User: One glutamate on this target seems to draw much of the antibody's attention. The target is a DUF4890 domain-containing protein from Spirosoma, possibly just one domain of it.

Target sequence: MGRHRGMQPYQAADPTTRAQRMTDQMAKQLSLDEATSKKVYDLTLARAQKVDAIQKGTDDNKAKNQALKANADEFKSKLKGILTPDQFTKFESMRGRMGRGRGNSGPDGDKDSKDQK

Starting antibody Fv: VH: EVQLQESGPSLVKPSQTLSLTCSVTGDSVTSGFWSWIRKFPGNKLEYMGYINRSGSTYYHPSLKSRISITRDTSKNQYYLQLNSVTTEDTATYYCASLFKDVWGAGTTVTVSS VL: DIVLTQSPATLSVTPGDSVSLSCRASQSVNNYLHWYQQKSHESPRLLIKYATTLMSGIPSRFSGSGSGTDFTLSINSVETEDFGMYFCQQSNSSPSTFGGGTKLEIK

Structure prediction before any mutation:
């Protein structure tokens, strides 16, 4: 049966919608100007597209989880280069609270890099 | 296609509030980032701020004490208010979306006694 | 704020000439440099984004090059419709800033 727990968490909105939502949240939370918001959007879109590609691939779950983690780490590294140090610190604080409050259901690009709700 | 059109007074007296309207057609004023940009005499361009999808705003730090950007979703318009203007605020004002690569034609505002 | 210095301020040419417009940034903007054209009484028109990417509908005689601090907009065989102002814009660092412009005019 497999449909019950975690079997199909990836009925997410298309990558563009997911990137738009995350960008809007970050722009609000971090007071981003439009130019920085555009950079965040491009980066978030690329991440979301890669999530979809990994999830649709034929690798086993262990390999998929490793690839998803690598994608998330790359996103964080690139984001650090885009944000000011204060903005990045605030970003990490937001992720800690959101991650703790949501539980774990696998990464998804349309909401704060953790999962779709 | 998305089109933007500025409207408002062409002359404002010092110490008054400059109020401009941007009318958006071909897209919703709630669909993205909607900005004000101005060009001073001498061709210097300044990004002033935006209102985005959720209604959140960003303002250039040098303007933050005097600027307000708002919208009316029923009219599909967004607005600029710039308080306590001086002659240094004389410029051509554009509404724009850099995300969508669209600009209005601009409206020239002179601040003079 | 990142200062973008455009040169020359004015460039006088005859239709058919090939030209290069310079934009220099006070610090690296990576590839987050964009080129606009603005003719009298018109809105700015985006020509090139991310230093080298030609926008849809823009003639192939326009091209962009560079990265970091030094950028060039090239027009191969200028046409009469190309005369006007050209601005660069950086979107690497807040706030986004614009260059002072280069006026391309008929000789």
């Amino acid at each position: 049966m497999g449909r019950h727990r975690g079997m199909q968490p990836y009925q997410a909105a298309d990558p563009t919608t997911r990137a738009q939502r995350m960008t809007d949240q970050m722009a609000k939370q971090l007071s981003l100007d439009e130019a920085t918001s555009k950079k965040v959007y491009d980066l978030t879109l690329a991440r979301a597209q890669k999530v979809d590609a990994i999830q649709k691939g034929t690798d086993d779950n262990k390999a998929k989880n490793q690839a998803l983690k690598a994608n998330a780490d790359e996103f964080k590294s690139k984001l650090k280069g885009i944000l000011t140090p204060d903005q990045f610190t605030k970003f990490e604080s937001m992720r800690g609270r959101m991650g703790r409050g949501r539980g774990n259901s696998g990464p998804d690009g349309d909401k704060d890099s953790k999962d779709q709700k | 296609e998305v089109q933007l059109q500025e409207s408002g007074p062409s002359l404002v007296k010092p110490s008054q509030t400059l109020s401009l309207t941007c009318s958006v057609t071909g897209d919703s004023v709630t669909s993205g980032f909607w900005s004000w940009i101005r060009k001073f005499p001498g061709n210097k361009l300044e990004y002033m701020g935006y209102i985005n999808r959720s209604g959140s705003t960003y303002y250039h730090p040098s303007l933050k004490s005097r600027i307000s950007i708002t919208r009316d979703t029923s009219k599909n318009q967004y607005y600029l208010q710039l308080n306590s203007v001086t002659t240094e605020d004389t410029a051509t004002y554009y509404c724009a979306s850099l995300f969508k690569d669209v600009w209005g034609a601009g409206t020239t505002v002179t601040v003079s006694s | 704020d990142i200062v973008l210095t455009q040169s020359p301020a004015t460039l006088s040419v005859t239709p058919g000439d090939s030209v290069s417009l310079s934009c220099r940034a006070s610090q690296s903007v990576n590839n987050y440099l964009h080129w606009y054209q603005q003719k009298s009484h018109e809105s700015p028109r985006l020509l090139i984004k991310y230093a080298t990417t030609l926008m849809s509908g823009i003639p192939s005689r326009f091209s962009g090059s560079g990265s970091g601090t030094d950028f060039t907009l090239s027009i191969n065989s200028v046409e009469t419709e190309d005369f006007g102002m050209y601005f660069c814009q950086q979107s690497n660092s807040s706030p986004s800033t614009f260059g002072g412009g280069t006026k391309l005019e008929i000789k």

What surrounds that glutamate?

Model: Target E34 is ringed by heavy-chain F33, S35, Y47, Y50, L98 and F99. The site is mostly helical, with a loop at L32 and D33, and the light chain meets it around A35, K39 and D42. Numbering is sequential along each chain, with no antibody scheme. Every structure and binding outcome here is computed, not measured.

User: The opening round pairs heavy-chain Y50F with light-chain Y32Q. Heavy-chain Y50 hydrogen-bonds to the target's L32 backbone and lies against D33 and E34, while light-chain Y32 rests on K39. What happens?

Model: The pair scores below the starting design. No reliable pose emerges, and either the lost hydroxyl or the lost ring could be responsible.

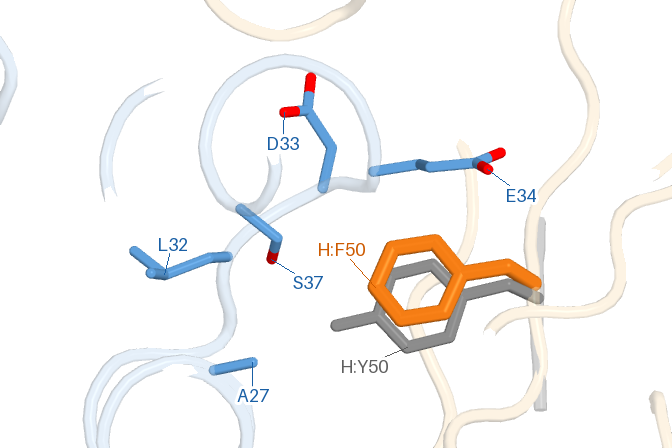
Heavy-chain Y50F is laid onto the earlier pose near target L32, D33 and E34, with the old side chain gray, the new one orange and target residues blue. Only one of the repeated predictions is pictured each time, with dashes for its possible hydrogen bonds; some don't hold up in repeat predictions, and the text doesn't count them.

User: What about light-chain Y50N? That tyrosine hydrogen-bonds to target D42.

Model: It is predicted to diminish binding, and the model cannot place the antibody with confidence. Asparagine can donate a hydrogen bond too, but it may be too short to reach D42.

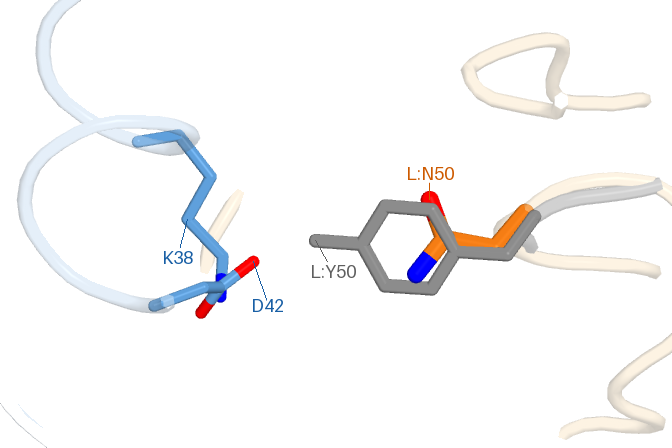
Light-chain Y50N is overlaid on the earlier pose beside target K38 and D42.

User: Heavy-chain L98 touches target E34 and bonds to it through its own backbone. How does L98H fare?

Model: It comes out behind in the prediction, with an uncertain pose. Histidine keeps the same backbone atoms, so the likelier trouble is fitting a flat, polar ring into leucine's space.

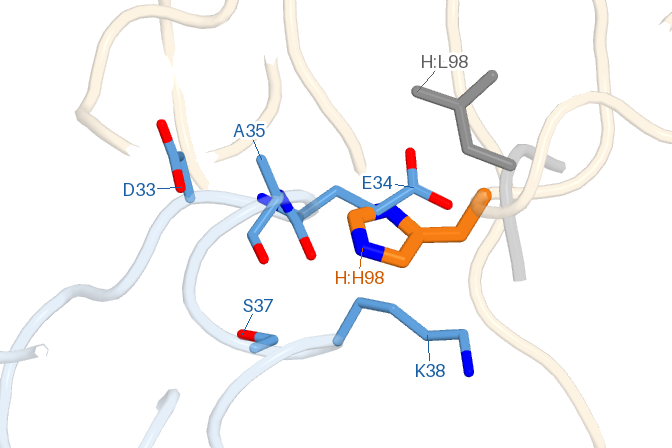
Heavy-chain L98H appears on the earlier pose near target E34, S37 and K38.

User: And heavy-chain Y50I, replacing the tyrosine that meets target L32, D33 and E34?

Model: The predicted effect is negative, so the starting design stays. There is no dependable pose to inspect, but a short, branched side chain probably cannot cover this loop as tyrosine does.

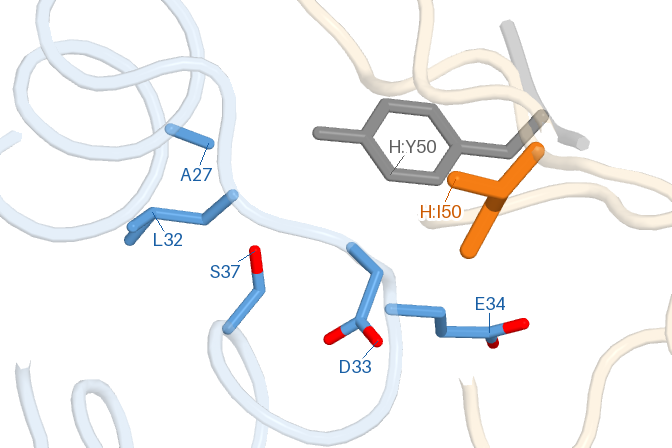
Heavy-chain Y50I is set on the earlier pose by target L32, D33 and E34.

User: This round combines heavy-chain D27N and R53Q. D27 has no steady contact with the target, while R53 touches Q20 and forms a salt bridge with D24.

Model: Together they are predicted to boost binding, and both carry forward into the best design so far. Heavy-chain N27 hydrogen-bonds to target Q20, and Q53 lies against D24 and bonds to its backbone. Heavy-chain S31 gains a bond to D24, though S35 loses its bond to E34 and Y50 its bond to L32. Neutral amides may suit this polar stretch of helix, but neither substitution can be credited alone.

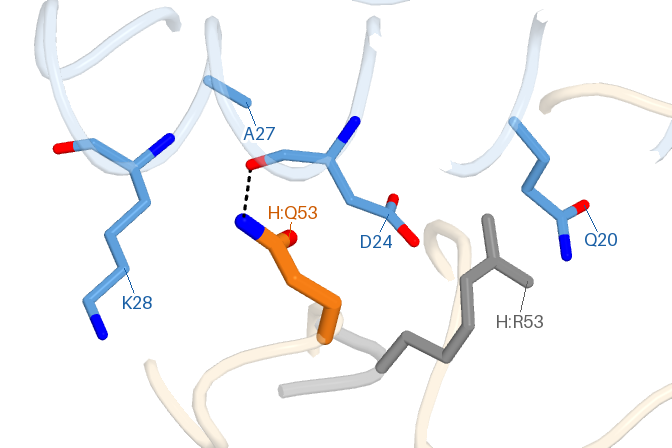
Heavy-chain R53Q is shown with target Q20, D24, A27 and K28.

User: Next come heavy-chain F99Y and light-chain Y50D. F99 now sits against target T23, S37 and Y41, with a backbone bond to K38. Light-chain Y50 touches and hydrogen-bonds to D42.

Model: This variant scores far below the best design so far and yields no trustworthy pose. An aspartate could repel D42, and the added hydroxyl could crowd the helices, but the two effects cannot be separated.

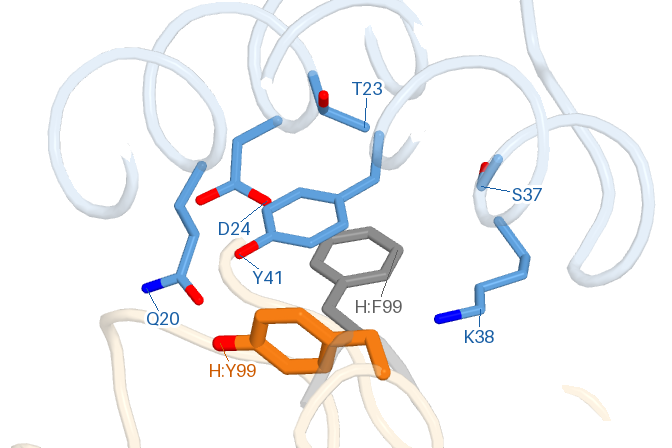
Heavy-chain F99Y is superimposed on the earlier pose among target T23, S37, K38 and Y41.

User: Light-chain S91 only grazes target A35 and K39. What does S91G do?

Model: It comes out far ahead in the prediction and is kept. Glycine grazes the same two residues, so the contacts do not explain the gain. Removing the side chain might give the loop room or freedom to settle, but that is conjecture.

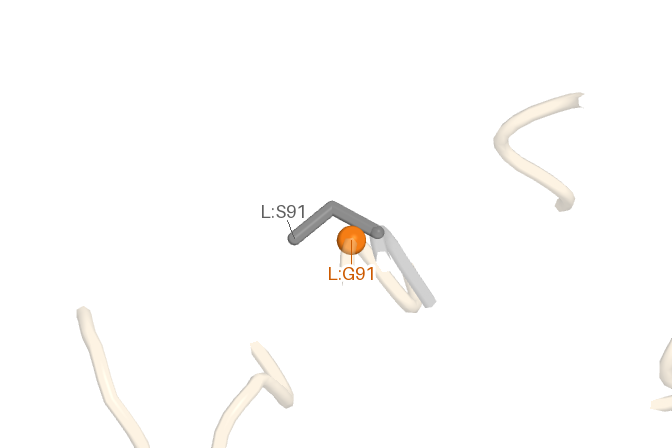
Light-chain S91G is shown with no target residue close enough to be drawn.

User: Heavy-chain F99 now contacts target Q20, T23, S37, K38 and Y41. How about F99N?

Model: That is expected to hurt badly, and the pose becomes unreliable. A small polar amide is probably a poor partner for the Y41 ring and the carbon chain of K38.

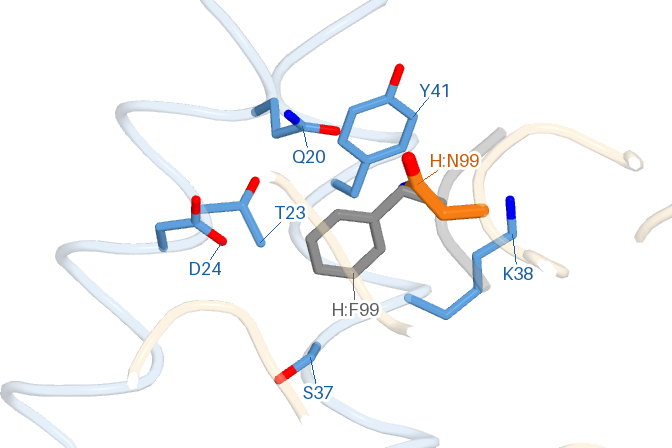
Heavy-chain F99N is placed on the earlier pose near target S37, K38 and Y41.

User: At this stage heavy-chain Y50 just leans on target E34. What is the outcome for Y50H?

Model: It scores below the best design so far. The pose shifts, with histidine touching target D33 and bonding to the E34 backbone. Heavy-chain S35 and Y47 gain bonds to E34, but N27 and S31 lose theirs to Q20, and S31 also lets go of D24. The smaller ring seems to favor one end of the site at the other's expense.

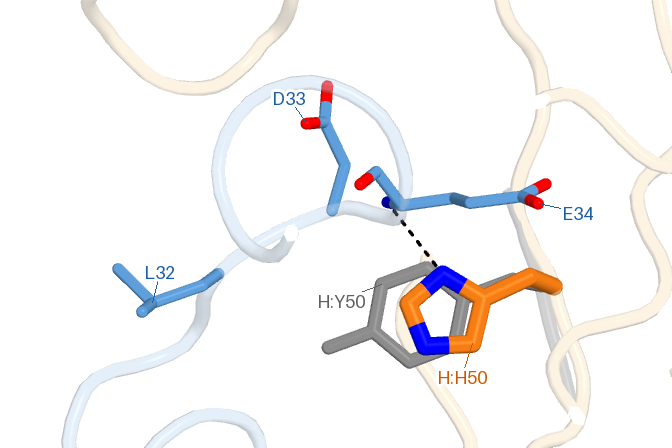
Heavy-chain Y50H is shown by target L32, D33 and E34, with the old binder laid onto the new pose.

User: What about heavy-chain F99M, at the position spanning target Q20, T23, S37, K38 and Y41?

Model: The predicted effect is positive, making this the best design so far. Methionine keeps S37, K38 and Y41 while giving up Q20 and T23. Heavy-chain S35 regains its bond to E34, and K100 bonds to Q20 as N27 releases it. Given the asparagine result, the position appears to need nonpolar bulk, which a flexible chain may supply more comfortably than a ring.

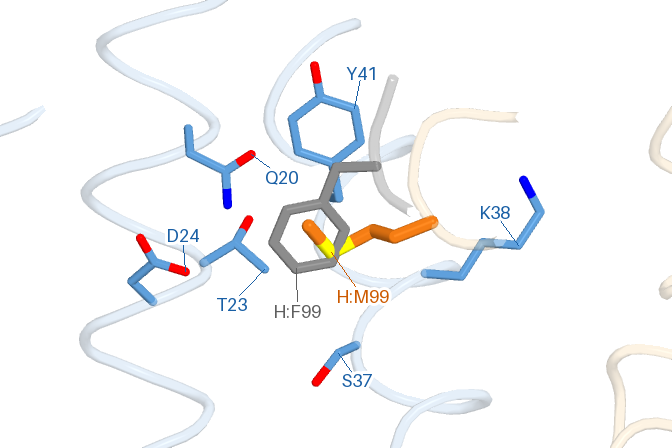
Heavy-chain F99M is shown with target Q20, T23, S37, K38 and Y41.

User: Heavy-chain F33 nestles against target A27, D33, E34 and S37. How does F33W compare?

Model: It falls far behind in the prediction, without a credible pose. The space between those residues may simply be too tight for tryptophan's double ring.

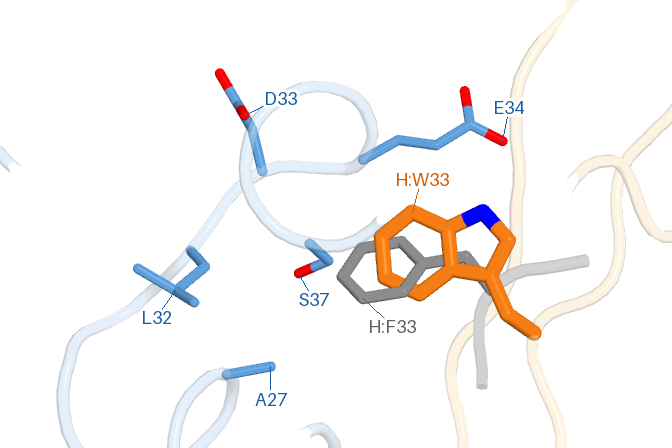
Heavy-chain F33W is overlaid on the earlier pose among target A27, D33, E34 and S37.

User: And heavy-chain Q53F? The glutamine touches target D24 and bonds to its backbone.

Model: It is predicted to diminish binding sharply, and the placement is uncertain. Phenylalanine's side chain cannot make that hydrogen bond, and it would bring a greasy ring to a charged surface.

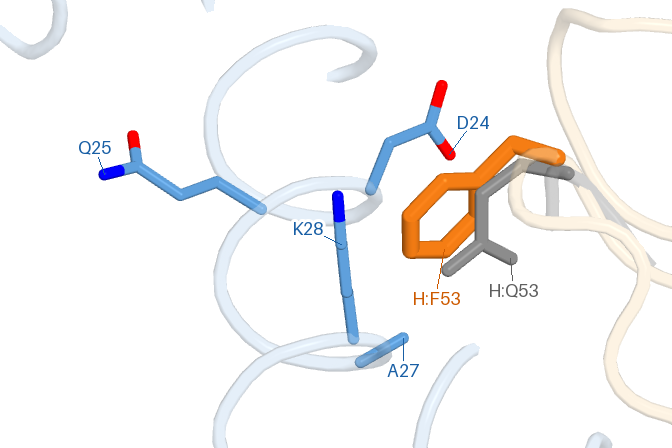
Heavy-chain Q53F is shown near target D24, Q25, A27 and K28.

User: Light-chain S94 rests on target D33 and hydrogen-bonds to the A35 backbone. What comes of S94G?

Model: This substitution is expected to hurt. Glycine only brushes D33 and A35, and light-chain H34 loses its contact with K38. Unlike the serine at light-chain 91, this one makes a hydrogen bond, which probably helps hold the start of the target helix.

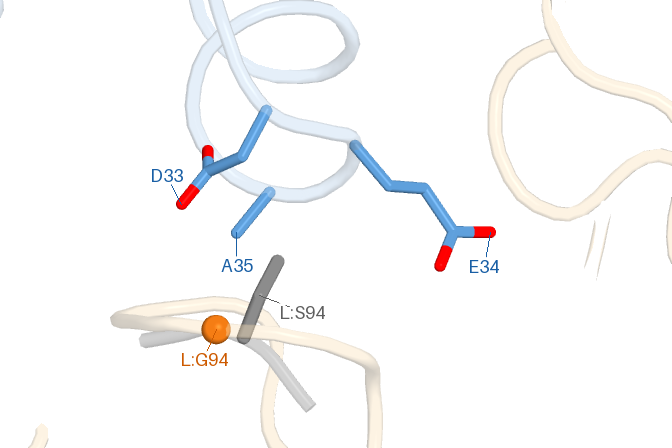
Light-chain S94G is shown beside target D33, E34 and A35.

User: This round puts heavy-chain Y50V in place of the ring lying on target E34.

Model: It scores far below the best design so far. The antibody adopts a different pose, with valine only skimming target D59 and A63, outside the original site. Alongside isoleucine and histidine, this suggests that a large ring helps seat the antibody over E34.

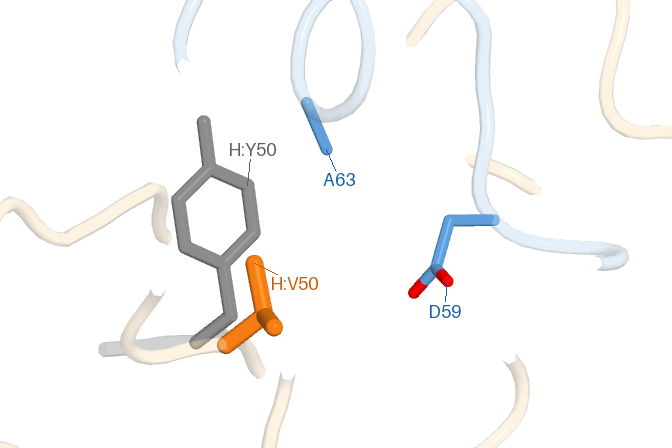
Heavy-chain Y50V is shown near target D59 and A63, with the old binder laid onto the new pose.

User: Neither heavy-chain S56 nor light-chain S96 now contacts the target steadily. What if they become S56L and S96A?

Model: The predicted effect is strongly negative, and no firm pose is found. Lost target contacts cannot account for it. One or both serines may support the shape of the binding loops.

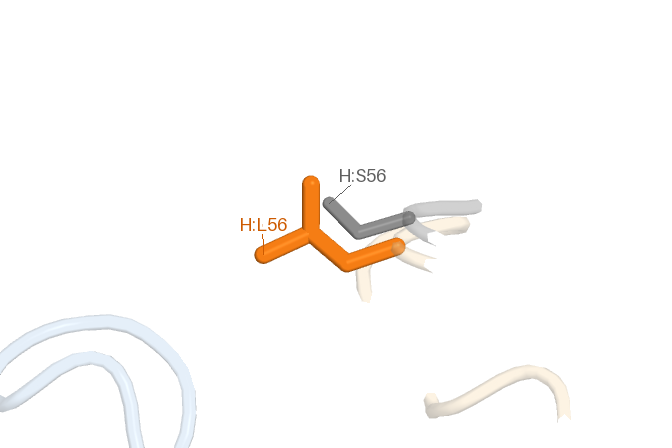
Heavy-chain S56L is laid onto the earlier pose, with no target residue near enough to draw.

User: What about heavy-chain F33H with Y50F? F33 meets target A27, D33, E34 and S37, and Y50 meets E34.

Model: The pair comes out far behind in the prediction, with no convincing pose. Both substitutions alter the walls around E34, so the blame cannot be divided. Y50F only ever appears with a partner, which leaves the value of the hydroxyl unsettled.

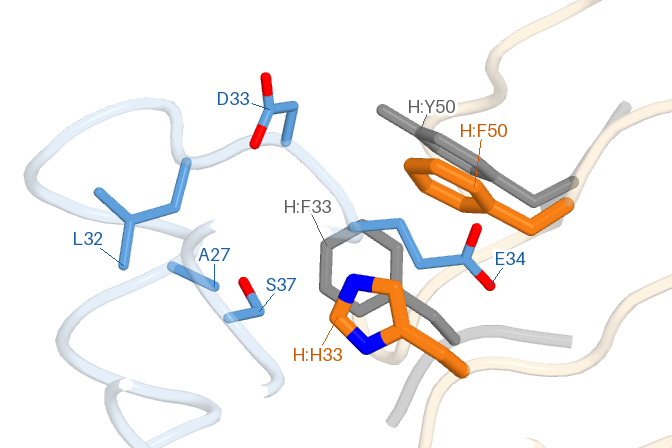
Heavy-chain F33H and Y50F are set on the earlier pose near target A27, D33, E34 and S37.

User: Which design is best overall?

Model: The one carrying heavy-chain D27N, R53Q and F99M with light-chain S91G. It scores far above the start, and its predicted interface is confident.

Final sequence: VH: EVQLQESGPSLVKPSQTLSLTCSVTGNSVTSGFWSWIRKFPGNKLEYMGYINQSGSTYYHPSLKSRISITRDTSKNQYYLQLNSVTTEDTATYYCASLMKDVWGAGTTVTVSS VL: DIVLTQSPATLSVTPGDSVSLSCRASQSVNNYLHWYQQKSHESPRLLIKYATTLMSGIPSRFSGSGSGTDFTLSINSVETEDFGMYFCQQGNSSPSTFGGGTKLEIK

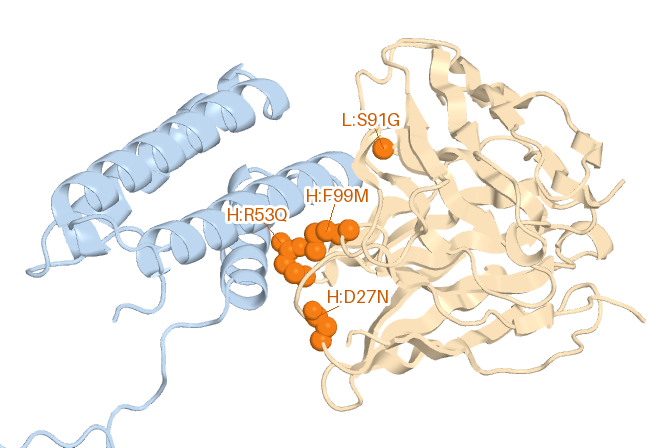
The whole final complex has the target in pale blue, the binder in pale orange and the side chains that differ from the start as orange spheres.

User: So what does this target want from a binder?

Model: The predictions favor enclosing target E34 with heavy-chain F33, Y50 and L98, while the hydroxyls of S35 and Y47 hydrogen-bond to it. Over target S37, K38 and Y41, they favor a sizeable nonpolar side chain at heavy-chain 99, with methionine ahead of phenylalanine. Around target Q20 and D24, the favored design uses polar partners such as heavy-chain S31, Q53 and K100.

On the light chain, the predictions favor Y50 reaching target D42, S94 bonding to the A35 backbone, and glycine at 91. The final model also has salt bridges from light-chain K49 to target D42 and from heavy-chain D101 to target K38, though no round tests them.

The predictions argue against shrinking either Y50, enlarging heavy-chain F33, or giving the heavy chain a histidine at 98, a small polar residue at 99 or a greasy ring at 53. Even serines with no steady target contact call for caution, since changing them can move the prediction a long way.